Researcher: The target is hemerythrin from Acidobacteriota: MDAFTLLKNDHAEAADVLQKLAATDEDAAAERQQLFNKLKTALDIHAHIEETIFYPVLKQEAETREITLEAYDEHKEIKDLLKQLSGTEPTGNAWDNLVGDLKRTVEHHVKEEETEMFPKASAVFSQQQLEDLGTRMQQEKQRQQQQKAASAR

The starting binder is: SVERELEEIRQQLYSIYDRAAEAESELIREAREGDEEIARKIREARAVVKDVRAARSMLRNTPPSEELVRELRRIVEDLRRRLEEVLQ

The predicted pose of the binder on its target:
């Protein structure tokens, strides 16, 4: 599985959870908490593999450097919003505003990656390099998922 | 009230963000190699999106005040003008 397929699959999972979270009733505190926990875990692991494996490689290439630096900046905003949501009661206007901000930032981030970053990267890296990156990211993703599952037990 | 004015500003920032992000997407779909005007507009739309994020962060992280309202209104007017230039 190459890097783009892996990351697009992560994007689709996060988008699905985020859409469900945004659609919850304002009184659904337990459901909101469960969906948020799932979303935060997915986004944290996704950001981790991008920042430690994918982005460092792209940042070295002139064609992808600028869009990669923008992606790091968007990750910082996403992490700030996730942190603020973690400290916010899952009902009320403060929560709704933070979810709205998060949804907009995540959707823009995903769109920039899939419509600009990934095409630029495909022009610079061979299919073999993309498959090697995908293997490395999949292994690290599995390690992170196993680590979190073990802590939950 | 300050709270009502800040809520109006929040809604304006959402609108500018959504319109700038959609414009960016449409311009990327229309982009042709070597078209400097479209490339410039994409960069400008992206800059507007980024600056809206900064304004939303300011709104979230600064205690409400009349001074904050004045600052954010100035920022919104600048963002609105820049968005209009992208859309032309």
């Amino acid at each position: 599985m190459d890097a783009f397929t892996l990351l697009k699959n992560d994007h689709a999972e996060a988008a699905d959870v985020l859409q469900k979270l945004a659609a919850t009733d304002e009184d659904a505190a337990a459901e909101r908490q469960q969906l948020f926990n799932k979303l935060k875990t997915a986004l944290d692991i996704h950001a981790h593999i991008e920042e430690t494996i994918f982005y460092p490689v792209l940042k070295q290439e002139a064609e992808t450097r600028e869009i990669t630096l923008e992606a790091y900046d968007e990750h910082k905003e996403i992490k700030d919003l996730l942190k603020q949501l973690s400290g916010t009661e899952p009902t009320g206007n403060a929560w709704d505003n933070l979810v709205g901000d998060l949804k907009r930032t995540v959707e823009h981030h995903v769109k920039e990656e899939e419509t600009e970053m990934f095409p630029k990267a495909s022009a610079v890296f061979s299919q073999q390099q993309l498959e090697d990156l995908g293997t490395r990211m999949q292994q690290e993703k599995q390690r992170q998922q196993q680590q979190k599952a073990a802590s939950a037990r | 009230s300050v709270e009502r004015e800040l809520e109006e500003i929040r809604q304006q920032l959402y609108s500018i963000y959504d319109r700038a992000a959609e414009a960016e997407s449409e311009l990327i779909r229309e982009a042709r190699e070597g078209d400097e005007e479209i490339a410039r507009k994409i960069r400008e739309a992206r800059a507007v999106v980024k600056d809206v994020r900064a304004a939303r962060s300011m709104l979230r992280n600064t205690p409400p005040s009349e001074e904050l309202v004045r600052e954010l209104r100035r920022i919104v007017e600048d963002l609105r003008r820049r968005l209009e230039e992208v859309l032309q």

Modeller: Every structure and binding effect here is computed, not measured.

Researcher: The first round pairs binder mutations I28A and R56E. Ile28 grazes the target's Thr115, while Arg56 salt-bridges its Asp101 and hydrogen-bonds to its Thr105. Might this variant be expected to bind more poorly?

Modeller: Yes, far poorer binding is expected, and no reliable pose emerges. Glu56 may repel the target's Asp101, though either mutation could be responsible. The starting binder remains the template, our best design so far.

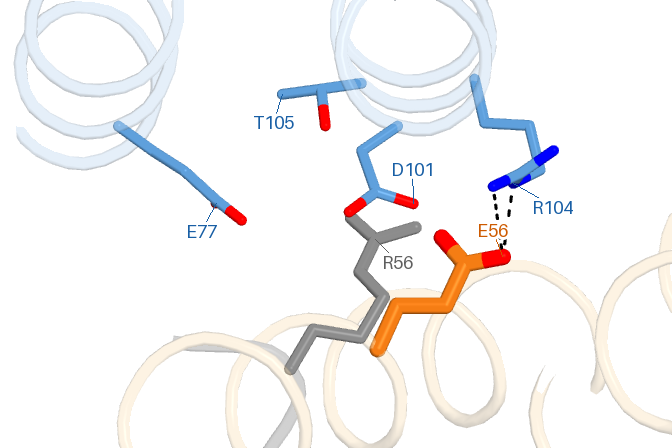
R56E near target Glu77, Asp101, Arg104 and Thr105, with the old side chain gray, the new one orange and target residues blue. In every panel, a dashed line is a polar contact in that particular model; the description keeps to bonds found in a majority of the models.

Researcher: Tyr14 hydrogen-bonds to the target's Asp101 and Asn97 backbone, and rests against its Arg104. What's the verdict on Y14R?

Modeller: Unfavourable, with much weaker predicted binding. Arg14 loses those hydrogen bonds and puts positive charge beside the target's Arg104, probably causing repulsion. Tyrosine stays.

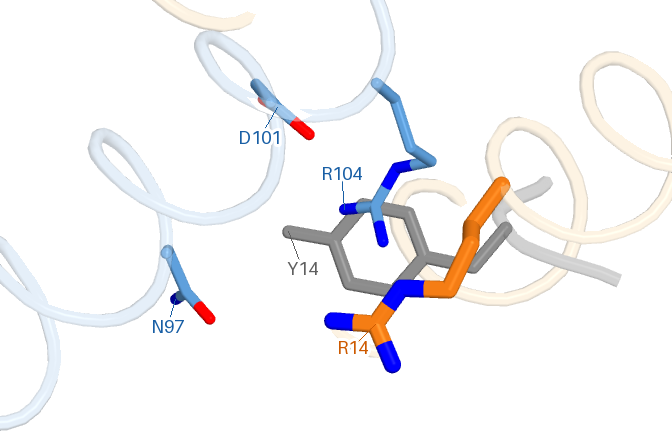
Y14R with target Asn97, Asp101 and Arg104.

Researcher: Arg10 lies against the target's Asn97. Would you expect R10L to help the binder engage?

Modeller: No, it should hinder engagement, so it is dropped. Leucine still touches that asparagine, but this exposed spot may prefer a polar partner.

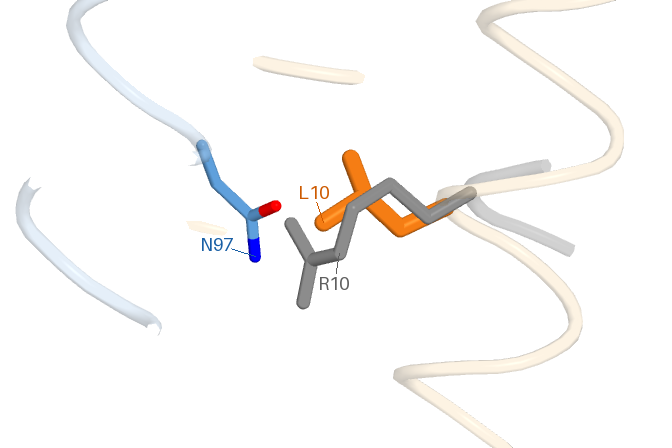
R10L with target Asn97.

Researcher: Glu24 hydrogen-bonds to the target's His108 and sits near its Glu112. Might E24Q be expected to weaken binding?

Modeller: No, it should bind better. Gln24 hydrogen-bonds to both residues, so the amide probably turns a repulsion between acids into an attraction. This becomes the template.

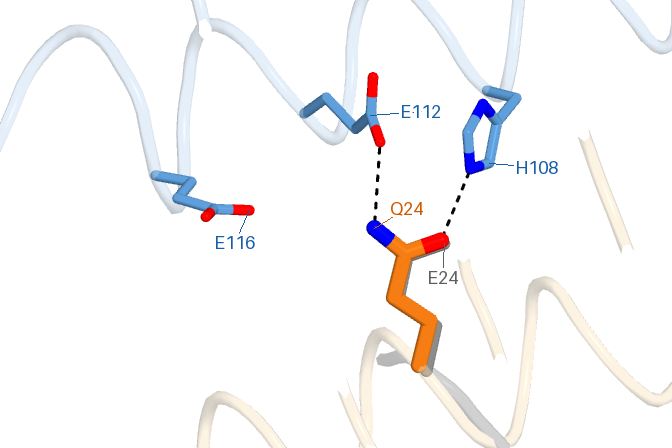
E24Q with target His108, Glu112 and Glu116.

Researcher: Asp18 forms a salt bridge with the target's Arg104. What's the verdict on D18E?

Modeller: Unfavourable: predicted binding weakens. Glu18 still touches the arginine but loses the bridge, and binder Tyr14 loses its bond to the target's backbone. The extra methylene probably misplaces the charge, so aspartate stays.

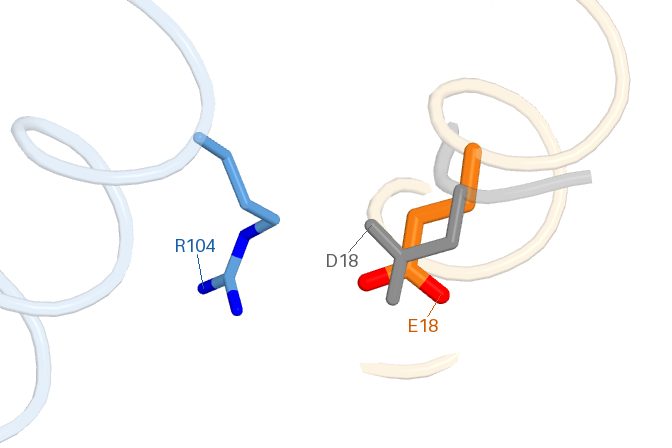
D18E with target Arg104.

Researcher: The template's Tyr14 bonds to the target's Asn97 and Asp101 and leans on its Arg104. Would you expect Y14G to help?

Modeller: No, it should hinder binding, and is discarded. Glycine hardly reaches that arginine and loses the hydrogen bonds, which likely explains the cost. It also tends to destabilise helices.

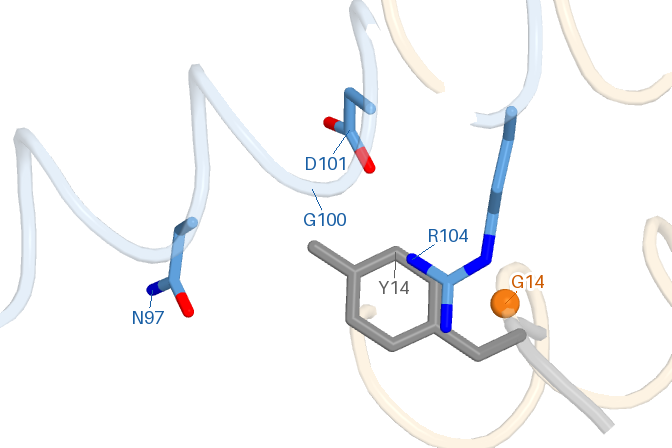
Y14G with target Asn97, Gly100, Asp101 and Arg104.

Researcher: Ser25 only brushes the target's Lys111 in this template. Might S25V be expected to bind more poorly?

Modeller: No, predicted binding is similar. Valine sits more snugly against the lysine, but that contact apparently adds little. Serine stays.

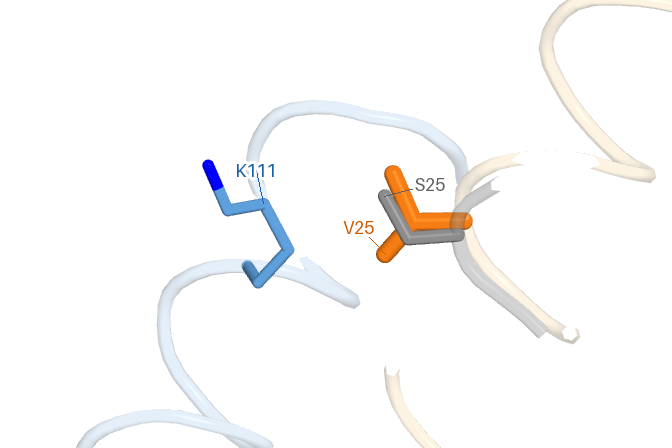
S25V with target Lys111.

Researcher: Gln24 bonds to the target's His108 and Glu112, and Lys50 salt-bridges its Asp73. What's the verdict on Q24F with K50R?

Modeller: Unfavourable, with weaker binding predicted. Phe24 touches the same partners without hydrogen bonds, while Arg50 loses the bridge and just skims the target's Glu70. Either loss could matter, and neither mutation is kept.

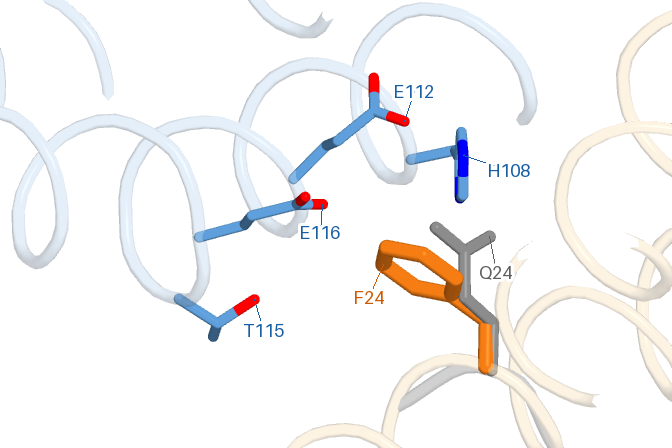
Q24F with target His108, Glu112, Thr115 and Glu116.

Researcher: Arg10 touches the target's Asn97, and Lys50 pairs with its Asp73. Would you expect R10K plus K50L to help?

Modeller: No, they should hinder engagement severely, and the complex cannot be modelled with confidence. Leucine cannot form the lysine's salt bridge, but R10K may contribute too. The template stands.

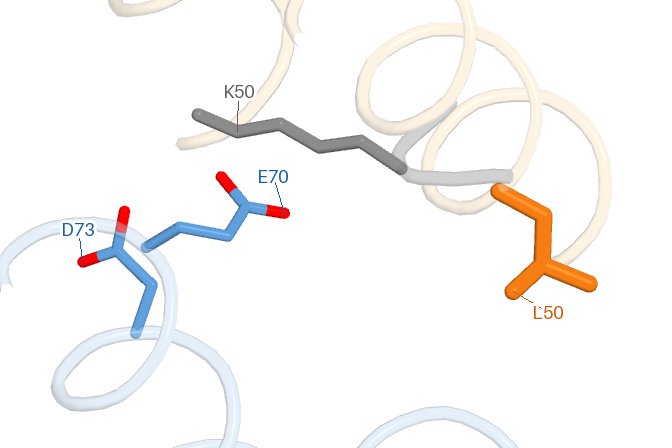
K50L with target Glu70 and Asp73.

Researcher: Tyr17 lies across the target's Arg104 and His108, bonding to the former's backbone. Arg56 touches the target's Asp101 and bonds to its Thr105, close to its Arg104. Might Y17F with R56L be expected to bind more poorly?

Modeller: No, it should bind better, and becomes the template. Phe17 keeps the ring contacts without the hydrogen bond, and Leu56 scarcely meets the target's Asp101. Removing positive charge near its Arg104 may help, though the two mutations' effects cannot be separated.

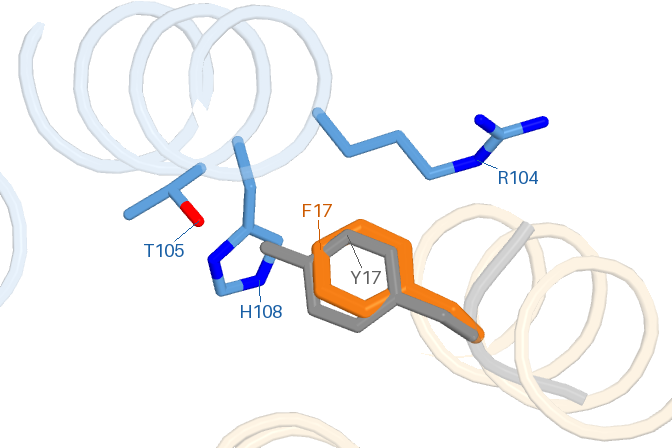
Y17F with target Arg104, Thr105 and His108.

Researcher: Arg10 still touches the target's Asn97, while Tyr14 bonds to its Asp101 and contacts its Arg104. What's the verdict on R10H with Y14Q?

Modeller: Neutral: predicted binding is about the same, so the template is unchanged. Gln14 reproduces the tyrosine's contacts, and His10 adds a bond to the target's Asp101. A ring at 14 seems dispensable, at least alongside His10.

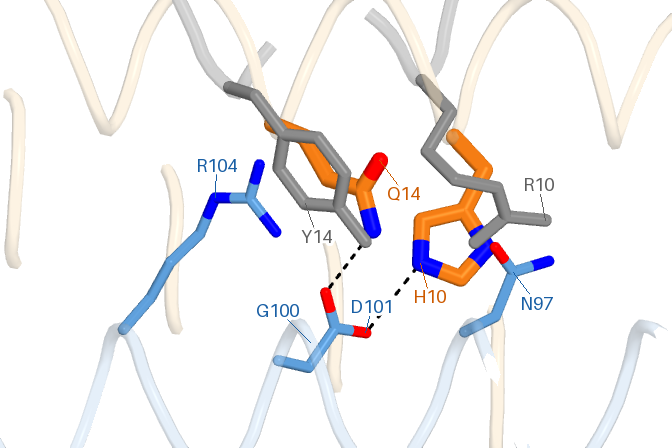
Y14Q and R10H with target Asn97, Gly100, Asp101 and Arg104.

Researcher: Ile28 now rests on the target's Glu116, and Leu56 grazes its Asp101. Would you expect I28D with L56K to help?

Modeller: No, they should hinder binding greatly, and both are dropped. Asp28 and Lys56 find salt bridges with the target's Lys120 and Glu77, respectively, but Asp28 also crowds its acidic Glu116. Binder Phe17, Gln24 and Arg46 each lose a contact. Repulsion may shift the pose, though neither mutation can be singled out.

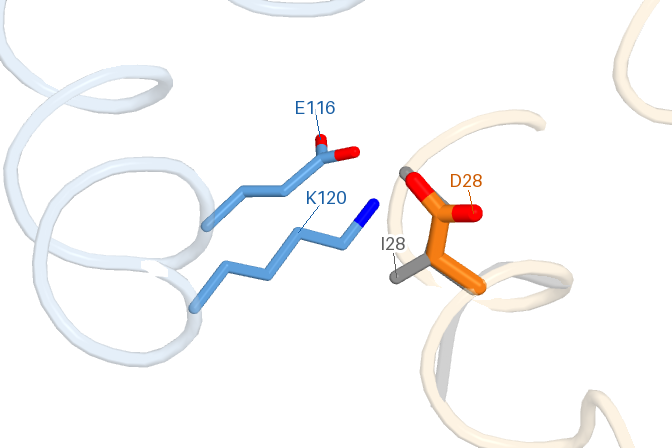
I28D with target Glu116 and Lys120, the old binder superimposed on the new pose.

Researcher: Arg53 salt-bridges the target's Glu70 and Glu74 and touches its Thr105. Might R53H be expected to bind more poorly?

Modeller: Yes, poorer binding is expected. Histidine keeps only the threonine contact, probably being too short and too weakly charged for those glutamates. Arginine stays.

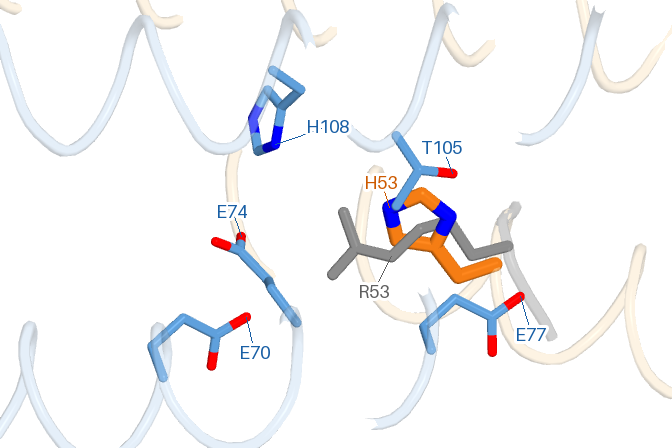
R53H with target Glu70, Glu74, Glu77, Thr105 and His108.

Researcher: Leu56 makes only glancing contact with the target's Asp101. What's the verdict on L56Y?

Modeller: Unfavourable, with weaker predicted binding, so leucine stays. Tyrosine presses closer to the aspartate, while binder Arg60 loses touch with the target's Leu81. The bulky ring may disturb its neighbours.

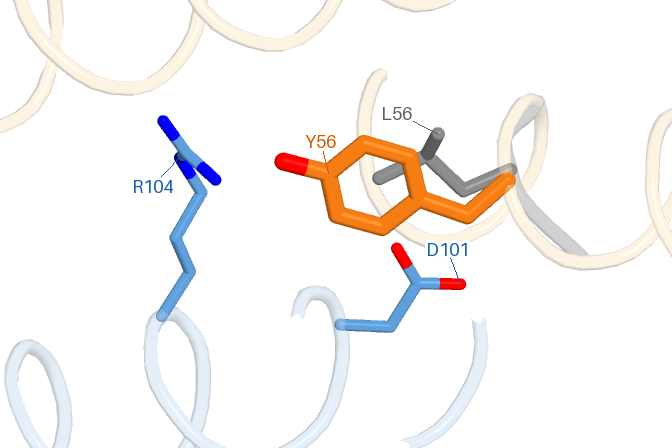
L56Y with target Asp101 and Arg104.

Researcher: Ile28 sits against the target's Glu116. Would you expect I28V to help?

Modeller: Yes, it should help, and it joins the template. Val28 contacts the target's Thr115 as well as Glu116, and binder Gln24 gains a hydrogen bond to that glutamate. The smaller side chain may let the helix settle closer.

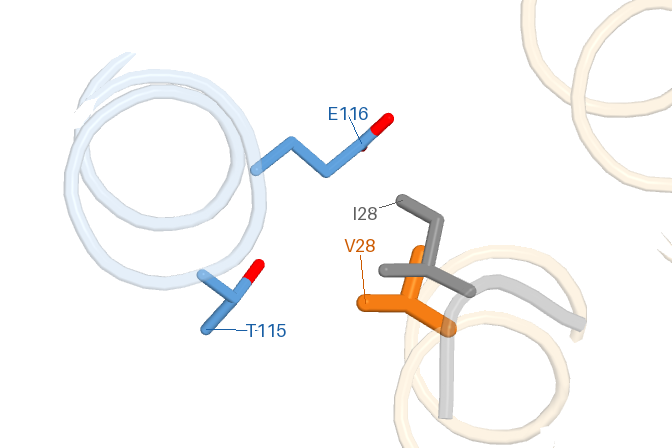
I28V with target Thr115 and Glu116.

Researcher: Which design is best overall?

Modeller: The one carrying Y17F, E24Q, I28V and R56L, with a confidently modelled interface and far better predicted binding than the start: SVERELEEIRQQLYSIFDRAAEAQSELVREAREGDEEIARKIREARAVVKDVRAALSMLRNTPPSEELVRELRRIVEDLRRRLEEVLQ

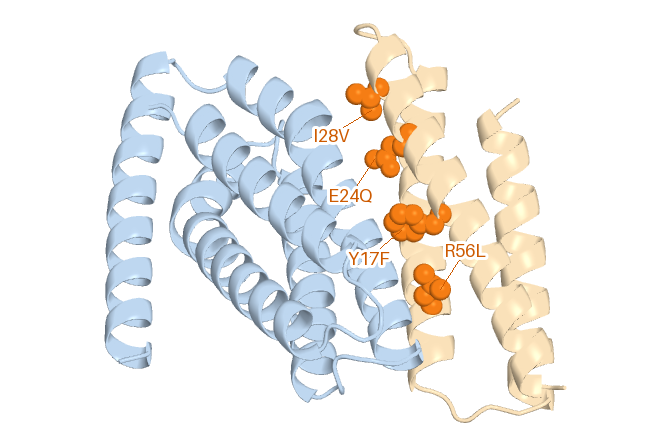
The final complex, target pale blue and binder pale orange, with side chains that differ from the start as orange spheres.

Researcher: What does this target want from a binder?

Modeller: The predictions favour positive charges on the binder's second helix facing the target's acids: Arg53 for Glu70 and Glu74, supported by Arg46, Lys50 and Arg60, although those were never changed alone. At binder position 56, leucine fares better than tyrosine.

On the first helix, they favour a polar residue at 10, a neutral hydrogen-bonding one at 14 for the target's Asp101, an aromatic ring at 17 against its Arg104 and His108, and short Asp18 for that arginine. Gln24 and compact Val28 suit the target's Glu112 and Glu116, while binder position 25 accepts serine or valine.

They argue against positive charge at 14, acids facing those glutamates, and side chains whose length breaks an existing salt bridge.